Designing a minibinder against a bacterial PIN domain-containing protein

Target sequence: MRYLLDTHAILWWRQDDPRLPHRIDALLQSTENEILFSQVSLWEIAIKRSLGKLKLEGSLEEFVDGLRNEQGFVMLPLDVSHFTRLETLPYHHGDPFDRLLIAQAMEIGAIAVTDDAAWKKYRVKTRW

Starting binder: MIEGFSPEQLARLREVTDQLQELLGISPPTMEKFVGDLIRDADGDPDEALFMMEILVKIRRSQ

Modelled complex:
Amino acid sequence: MRYLLDTHAILWWRQDDPRLPHRIDALLQSTENEILFSQVSLWEIAIKRSLGKLKLEGSLEEFVDGLRNEQGFVMLPLDVSHFTRLETLPYHHGDPFDRLLIAQAMEIGAIAVTDDAAWKKYRVKTRW
Amino acid sequence: MIEGFSPEQLARLREVTDQLQELLGISPPTMEKFVGDLIRDADGDPDEALFMMEILVKIRRSQ
Repeated sequence: MRYLLDTHAILWWRQDDPRLPHRIDALLQSTENEILFSQVSLWEIAIKRSLGKLKLEGSLEEFVDGLRNEQGFVMLPLDVSHFTRLETLPYHHGDPFDRLLIAQAMEIGAIAVTDDAAWKKYRVKTRW
Repeated sequence: MIEGFSPEQLARLREVTDQLQELLGISPPTMEKFVGDLIRDADGDPDEALFMMEILVKIRRSQ
């Protein structure tokens, strides 16, 4: 199964945060699953750290290295197709980061790992 | 919406949007909608919106 993490799921996984449900933790550890994280989430994290709204140990580069090389997660870059889909995406979600993540999940047919109920207003499967 | 931007901020906006259009391969109308979304997220703050876009340029270039 292909899963796309929302930004909070990425942070909670990296930090071993108990707010991440055990079933999601098991899902992310399974070698049968392809776990994706988005360049959009990296962008959101970088902004929030610079504004003092998010505390993260180490550099963003170290954070990405941990996801890719230690956890085996796959980075999904932004592409023109995501913005094309964004043009027609209904405004059920006000957060531009999440709207881009929704567009990416729809584009690749991924299941979104998120507890955000606003995602349920879109044609995207969610797990939490 | 470019409301509340100074001439210097407008010049920065033009530069960063040109960079993003090139890096992301998106059309000017698509870029305009995206910028509008970012300005709304920044509560209309021109410096915050420009900062967000400039960070995205850096991320795209490093990847």

All structures and binding effects described here are computed, and however plausible, none has been measured.

Design 1. In F34M+L56M, the binder's Phe34 starts out against target Trp43, Phe83 and Leu100, and its Leu56 against target Trp43 and Leu78. The pair is predicted to be very harmful. Met56 keeps both partners, while Met34 keeps only Phe83. Losing the ring from this hydrophobic patch is a likely cause, though neither swap is tested alone.

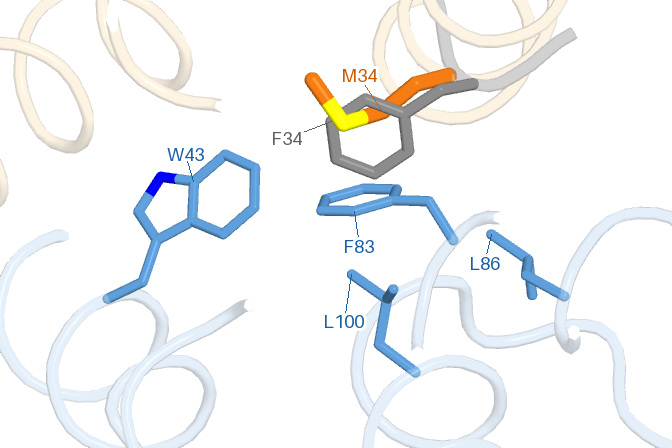
F34M near target Trp43, Phe83 and Leu100, with the old side chain gray, the new one orange and target residues blue. These views use one predicted model apiece and draw its polar contacts as dashes; the text counts only contacts that most of the models share.

Design 2. L56F enlarges the binder's leucine that lies against target Trp43 and Leu78. This swap is predicted to be harmful. Phe56 touches the same two residues, so the contacts offer no explanation.

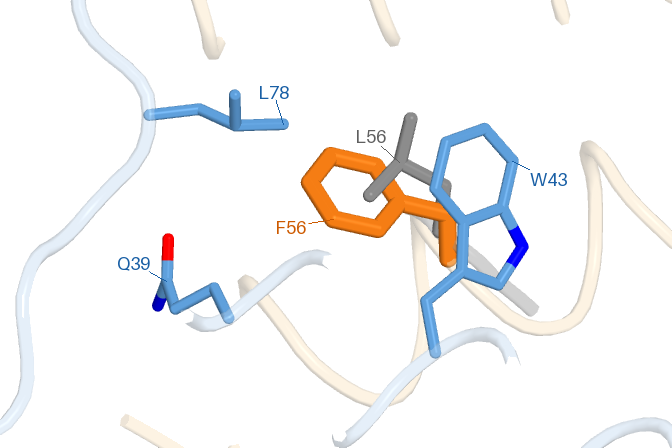
L56F with target Gln39, Trp43 and Leu78.

Design 3. I2T+E15D alters a loop residue and a helix 1 residue of the binder, neither in steady contact with the target. The combination is predicted to be helpful and becomes the baseline. The new residues also stay off the interface, and binder Leu56 loses target Leu78, leaving the gain unexplained.

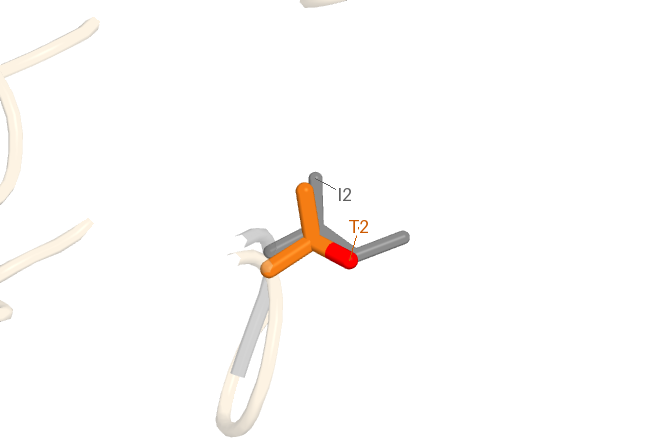
I2T, with no target residue near enough to draw.

Design 4. L24P+M52F replaces binder Leu24, which touches target Leu78 and Phe83, and binder Met52, which contacts target Ile47 and Phe97 and has a backbone hydrogen bond with Trp43. The predicted effect is very harmful. No reliable binding arrangement emerges. Proline may distort helix 1, or the rigid ring may fit poorly where methionine could bend.

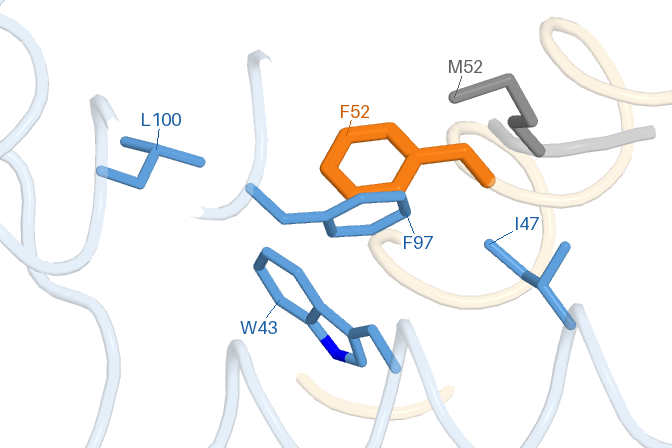
M52F with target Trp43, Ile47, Phe97 and Leu100.

Design 5. K33N shortens a helix 2 lysine that rests against target Glu87 and hydrogen-bonds to target Tyr91. It is predicted to be helpful, and the baseline takes it on. Asn33 only grazes Glu87, while binder Met52 gains side-chain packing with target Trp43. Lysine's polar contacts appear dispensable.

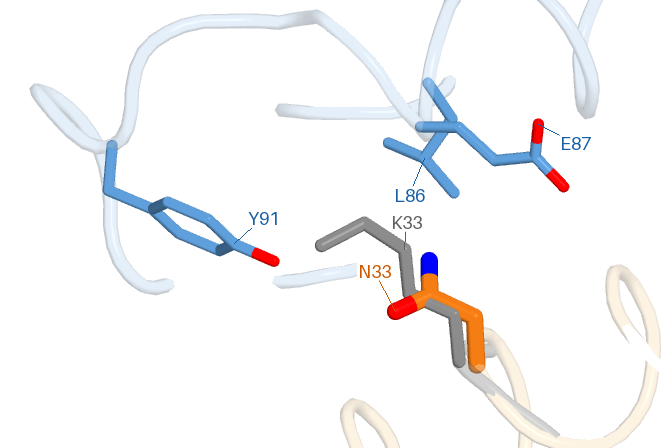
K33N with target Leu86, Glu87 and Tyr91.

Design 6. I26M changes a binder loop residue nestled against target Val80 and Phe83. The prediction is that this is very harmful. Met26 retains only Phe83, and binder Met52 loses its packing with target Trp43. Isoleucine's particular size and branching may suit this spot better than a flexible chain.

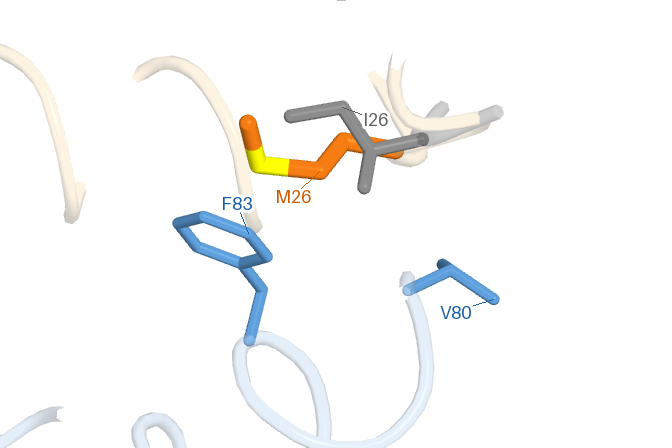
I26M with target Val80 and Phe83.

Design 7. L24E puts a negative charge where the binder's helix 1 meets target Phe83. This is predicted to be very harmful. The model cannot place the binder with confidence, probably because a carboxylate is costly to bury against a hydrophobic surface.

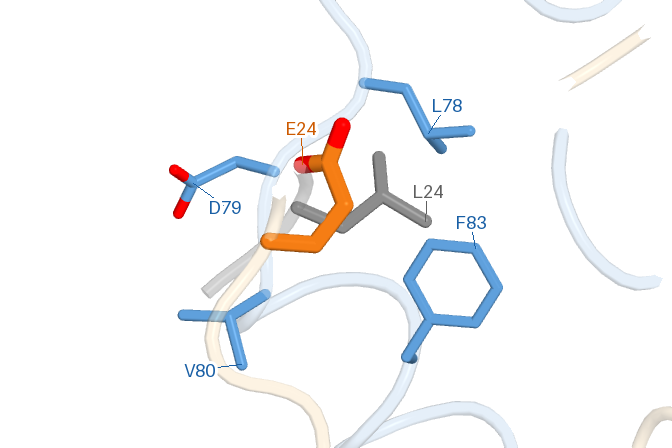
L24E with target Leu78, Asp79, Val80 and Phe83.

Design 8. R60Y replaces a helix 3 arginine that hydrogen-bonds to target Gln39 and the backbone of target Leu78. A very harmful effect is predicted. Tyr60 merely brushes both residues, and binder Met52 loses packing with target Trp43. The stiff ring apparently cannot supply the hydrogen bonding this site favors.

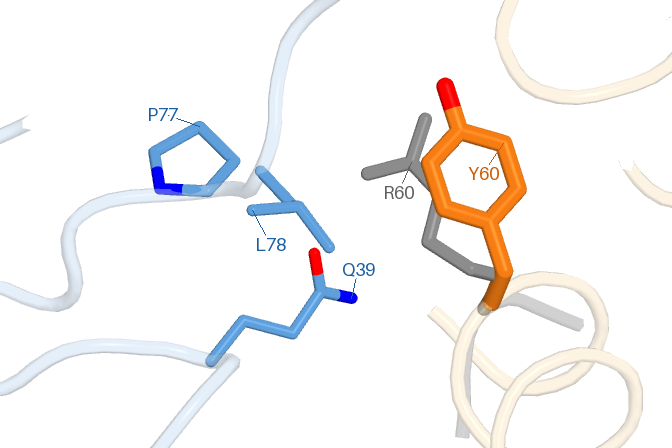
R60Y with target Gln39, Pro77 and Leu78.

Design 9. F51R exchanges the binder's ring lying on target Ser50 and Leu51 for a charged chain. The swap is predicted to be harmless but no better, so the baseline stays. Arg51 makes only faint contact with either, suggesting that this packing contributes little.

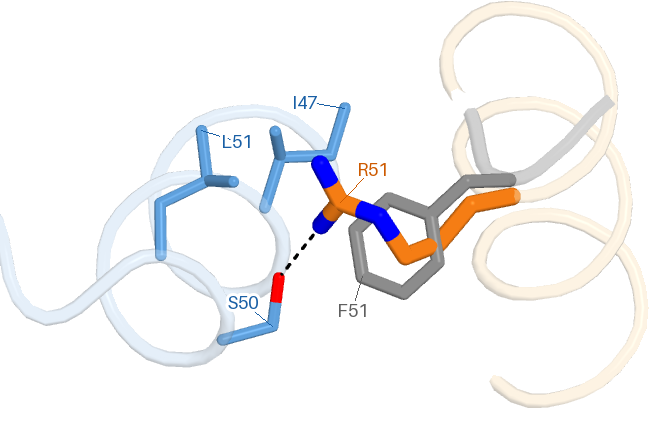
F51R with target Ile47, Ser50 and Leu51.

Design 10. N33L+R60Q changes binder Asn33, which grazes target Glu87, and binder Arg60, bonded to target Gln39 and the Leu78 backbone. Together they are predicted to be helpful, and both enter the baseline. Gln60 keeps the hydrogen bond to Gln39, which tyrosine lacked, and Leu33 lightly touches target Leu86, Glu87 and Tyr91. Elsewhere, binder Leu24 gains target Leu78 while other packing is lost. Leucine's preference for helices may contribute, but the credit cannot be divided.

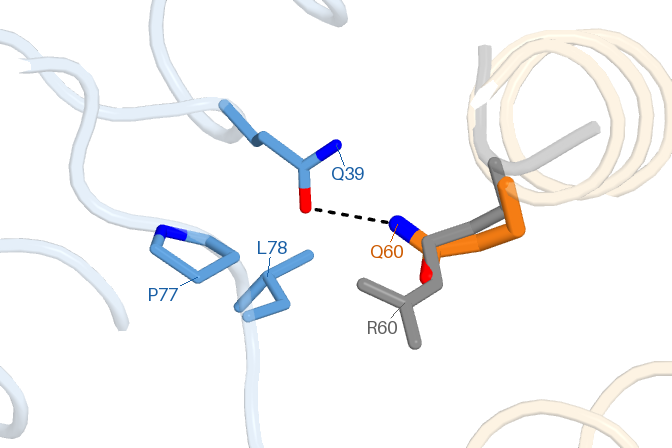
R60Q with target Gln39, Pro77 and Leu78.

Design 11. L33V trims the binder's leucine that skims target Leu86, Glu87 and Tyr91. Predicted to be harmless, without benefit, it is not kept. Val33 sits more firmly on Leu86 and Glu87, and binder Arg40 gains a hydrogen bond to Tyr91, but binder Phe34 loses target Leu100. These changes may cancel.

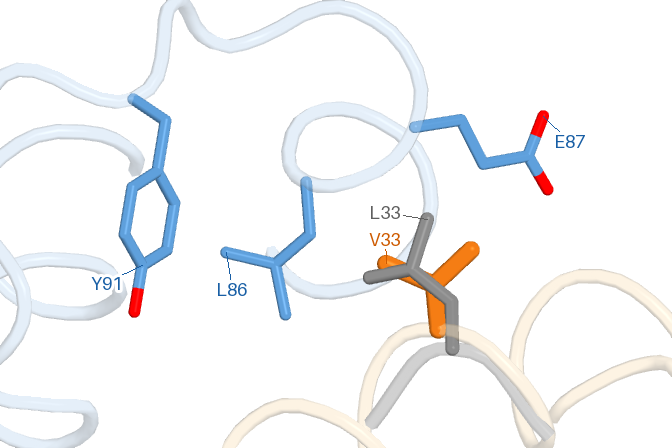
L33V with target Leu86, Glu87 and Tyr91.

Design 12. D37P+I55N removes binder Asp37, which hydrogen-bonds to target Tyr91 and forms a salt bridge with target Arg99, and binder Ile55, which lies on target Trp43 and Ile47. This pair is predicted to be very harmful. No dependable complex is modelled. Either swap could be responsible: proline removes the charge pair and strains helix 2, while asparagine brings a polar group to a greasy surface.

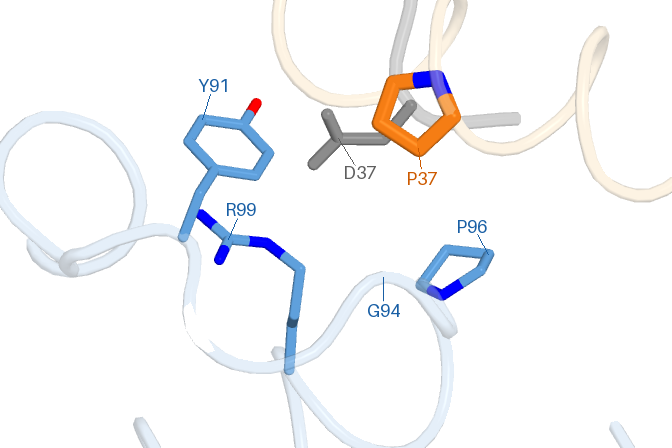
D37P with target Tyr91, Pro96 and Arg99.

Design 13. I26V+L38F shrinks binder Ile26, now touching target Phe83, and enlarges binder Leu38, set against target Trp43 and Pro96. In the prediction, the result is very harmful. Yet both keep their partners, with Val26 adding target Val80 and Phe38 adding target Phe97 and Leu100, while binder Phe51 loses target Ile47. Crowding by the ring is possible, but more contacts evidently need not mean a better fit.

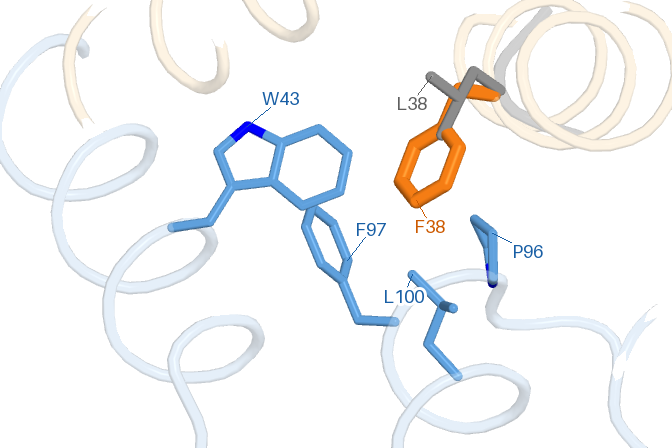
L38F with target Trp43, Pro96, Phe97 and Leu100.

Design 14. L24R brings a positive charge to the binder position that covers target Leu78 and Phe83. It is predicted to be very harmful. Arg24 loses Phe83 and scarcely reaches target Leu78 and Val80, and binder Met52 loses target Phe97. With both charges faring badly here, hydrophobic character seems to be the requirement.

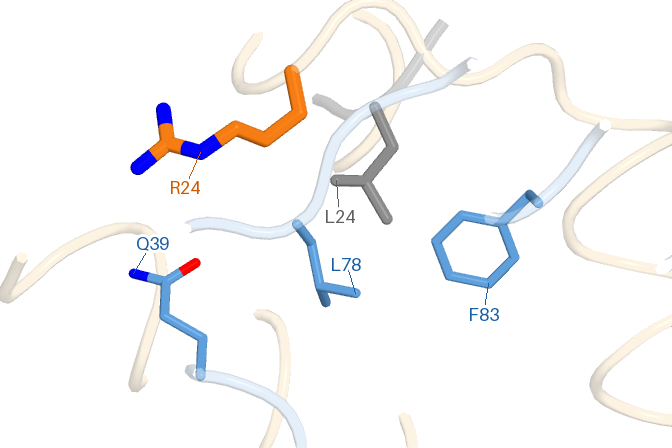
L24R with target Gln39, Leu78 and Phe83.

Design 15. I59L moves the branch point of a helix 3 side chain resting on target Trp43. The swap is predicted to be harmless, with no gain, and the baseline is unchanged. Leu59 also rests on Trp43, so the exact shape seems unimportant.

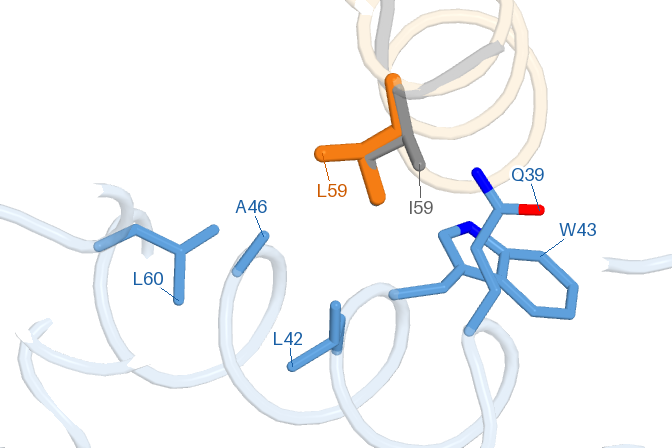
I59L with target Leu42, Trp43 and Ala46.

Design 16. D41Y replaces a helix 2 aspartate that touches target Pro96 and sits near the like charge of target Asp95. This is predicted to be helpful and joins the baseline. Tyr41 lies against Pro96 and target Phe97, and binder Thr30 regains packing with target Glu87. The swap probably both relieves repulsion and extends the hydrophobic contact.

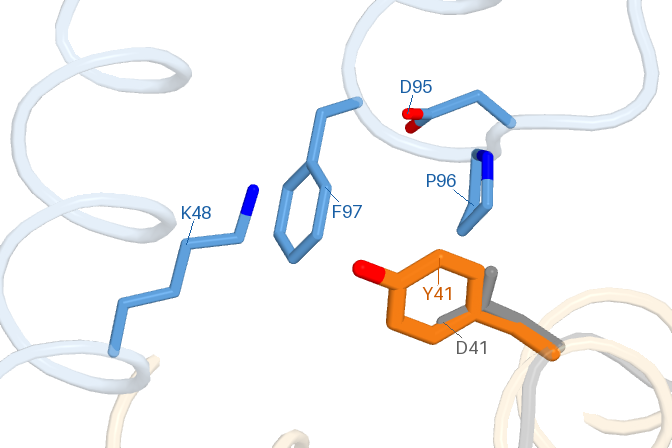
D41Y with target Asp95, Pro96 and Phe97.

Design 17. L24E+I26Y alters binder Leu24, against target Leu78 and Phe83, and binder Ile26, also against Phe83. The two together are predicted to be very harmful. Glu24 has no steady contact, whereas Tyr26 touches target Asp79 and Phe83 and hydrogen-bonds to the Leu78 backbone. Binder Leu38 loses target Trp43 amid wider shifts. Since L24E alone was very harmful in an earlier baseline, it may account for the result.

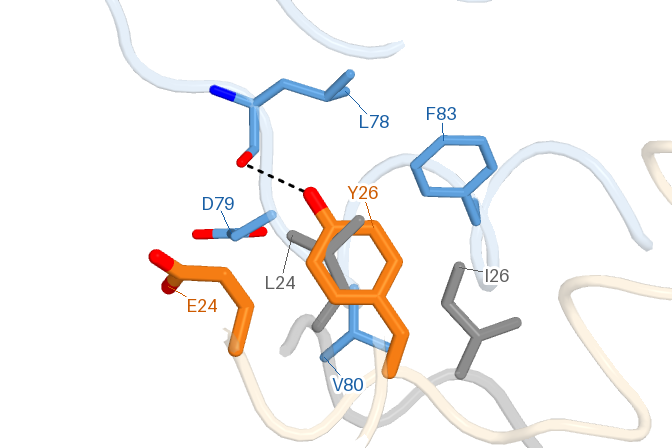
L24E+I26Y with target Leu78, Asp79, Val80 and Phe83.

Design 18. I59M lengthens the binder's side chain on target Trp43. The predicted effect is harmless but neutral, so isoleucine stays. Met59 keeps Trp43 and also reaches target Leu42. As with leucine, covering the tryptophan appears to be enough.

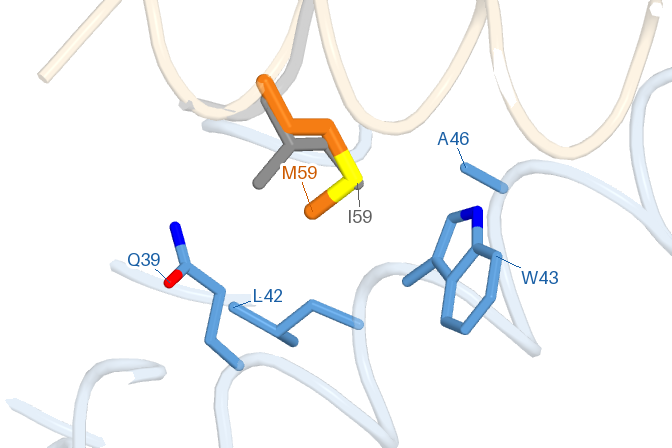
I59M with target Leu42, Trp43 and Ala46.

Design 19. F51H+L56A changes binder Phe51, now against target Ile47 and Ser50, and binder Leu56, against target Trp43. The combination is predicted to be harmful. His51 hydrogen-bonds to Ser50 and touches target Leu51. Ala56 still meets Trp43, but binder Leu38 and Met52 lose their packing and backbone hydrogen bond with it, respectively. Because position 51 tolerated arginine, the small alanine is the likelier cause, though it is not tested alone.

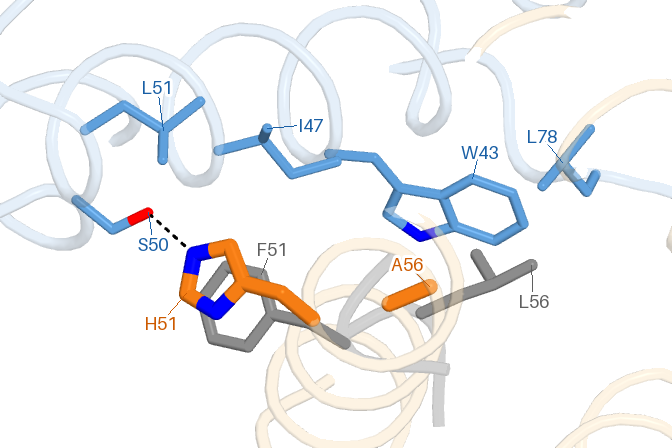
F51H+L56A with target Trp43, Ile47, Ser50, Leu51 and Leu78.

The best binder overall is design 16, which differs from the start by I2T+E15D+K33L+D41Y+R60Q. It is predicted to be a large improvement, and its interface is modelled with confidence.

Final binder: MTEGFSPEQLARLRDVTDQLQELLGISPPTMELFVGDLIRYADGDPDEALFMMEILVKIQRSQ

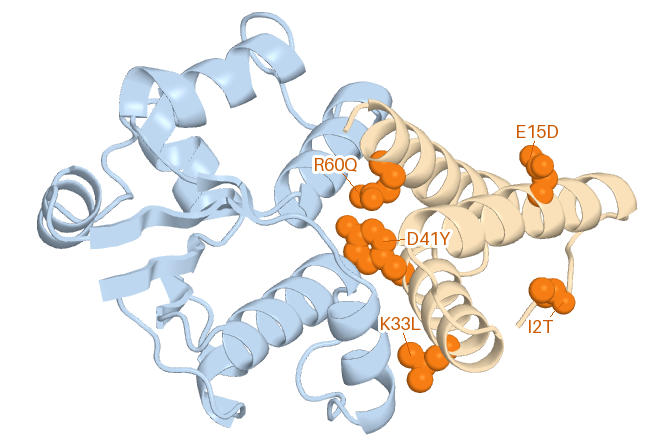
The final complex, with the target pale blue, the binder pale orange and side chains that differ from the start as orange spheres.

The predictions favor a close hydrophobic fit around target Trp43 and Phe83. Binder Phe34 spans both, Leu38, Ile55, Leu56 and Ile59 gather around Trp43, and Met52 covers target Ile47 and Phe97. On the Phe83 side, the binder does best with leucine at 24 and isoleucine at 26. Its position 59 accepts isoleucine, leucine or methionine, and positions 33 and 51 also allow some variety.

Around this core, the best design pairs binder Asp37 with target Tyr91 and Arg99, and hydrogen-bonds binder Thr30 to target Glu87. The predictions favor a flexible hydrogen-bond donor at binder position 60, facing target Gln39, and tyrosine over aspartate at 41, beside target Asp95, Pro96 and Phe97. They disfavor either charge at binder position 24, methionine at 26, and aromatic rings at 56 or 60. Prolines in the binder's helices and phenylalanine at 38 or 52 also look risky, although these appear only in paired swaps.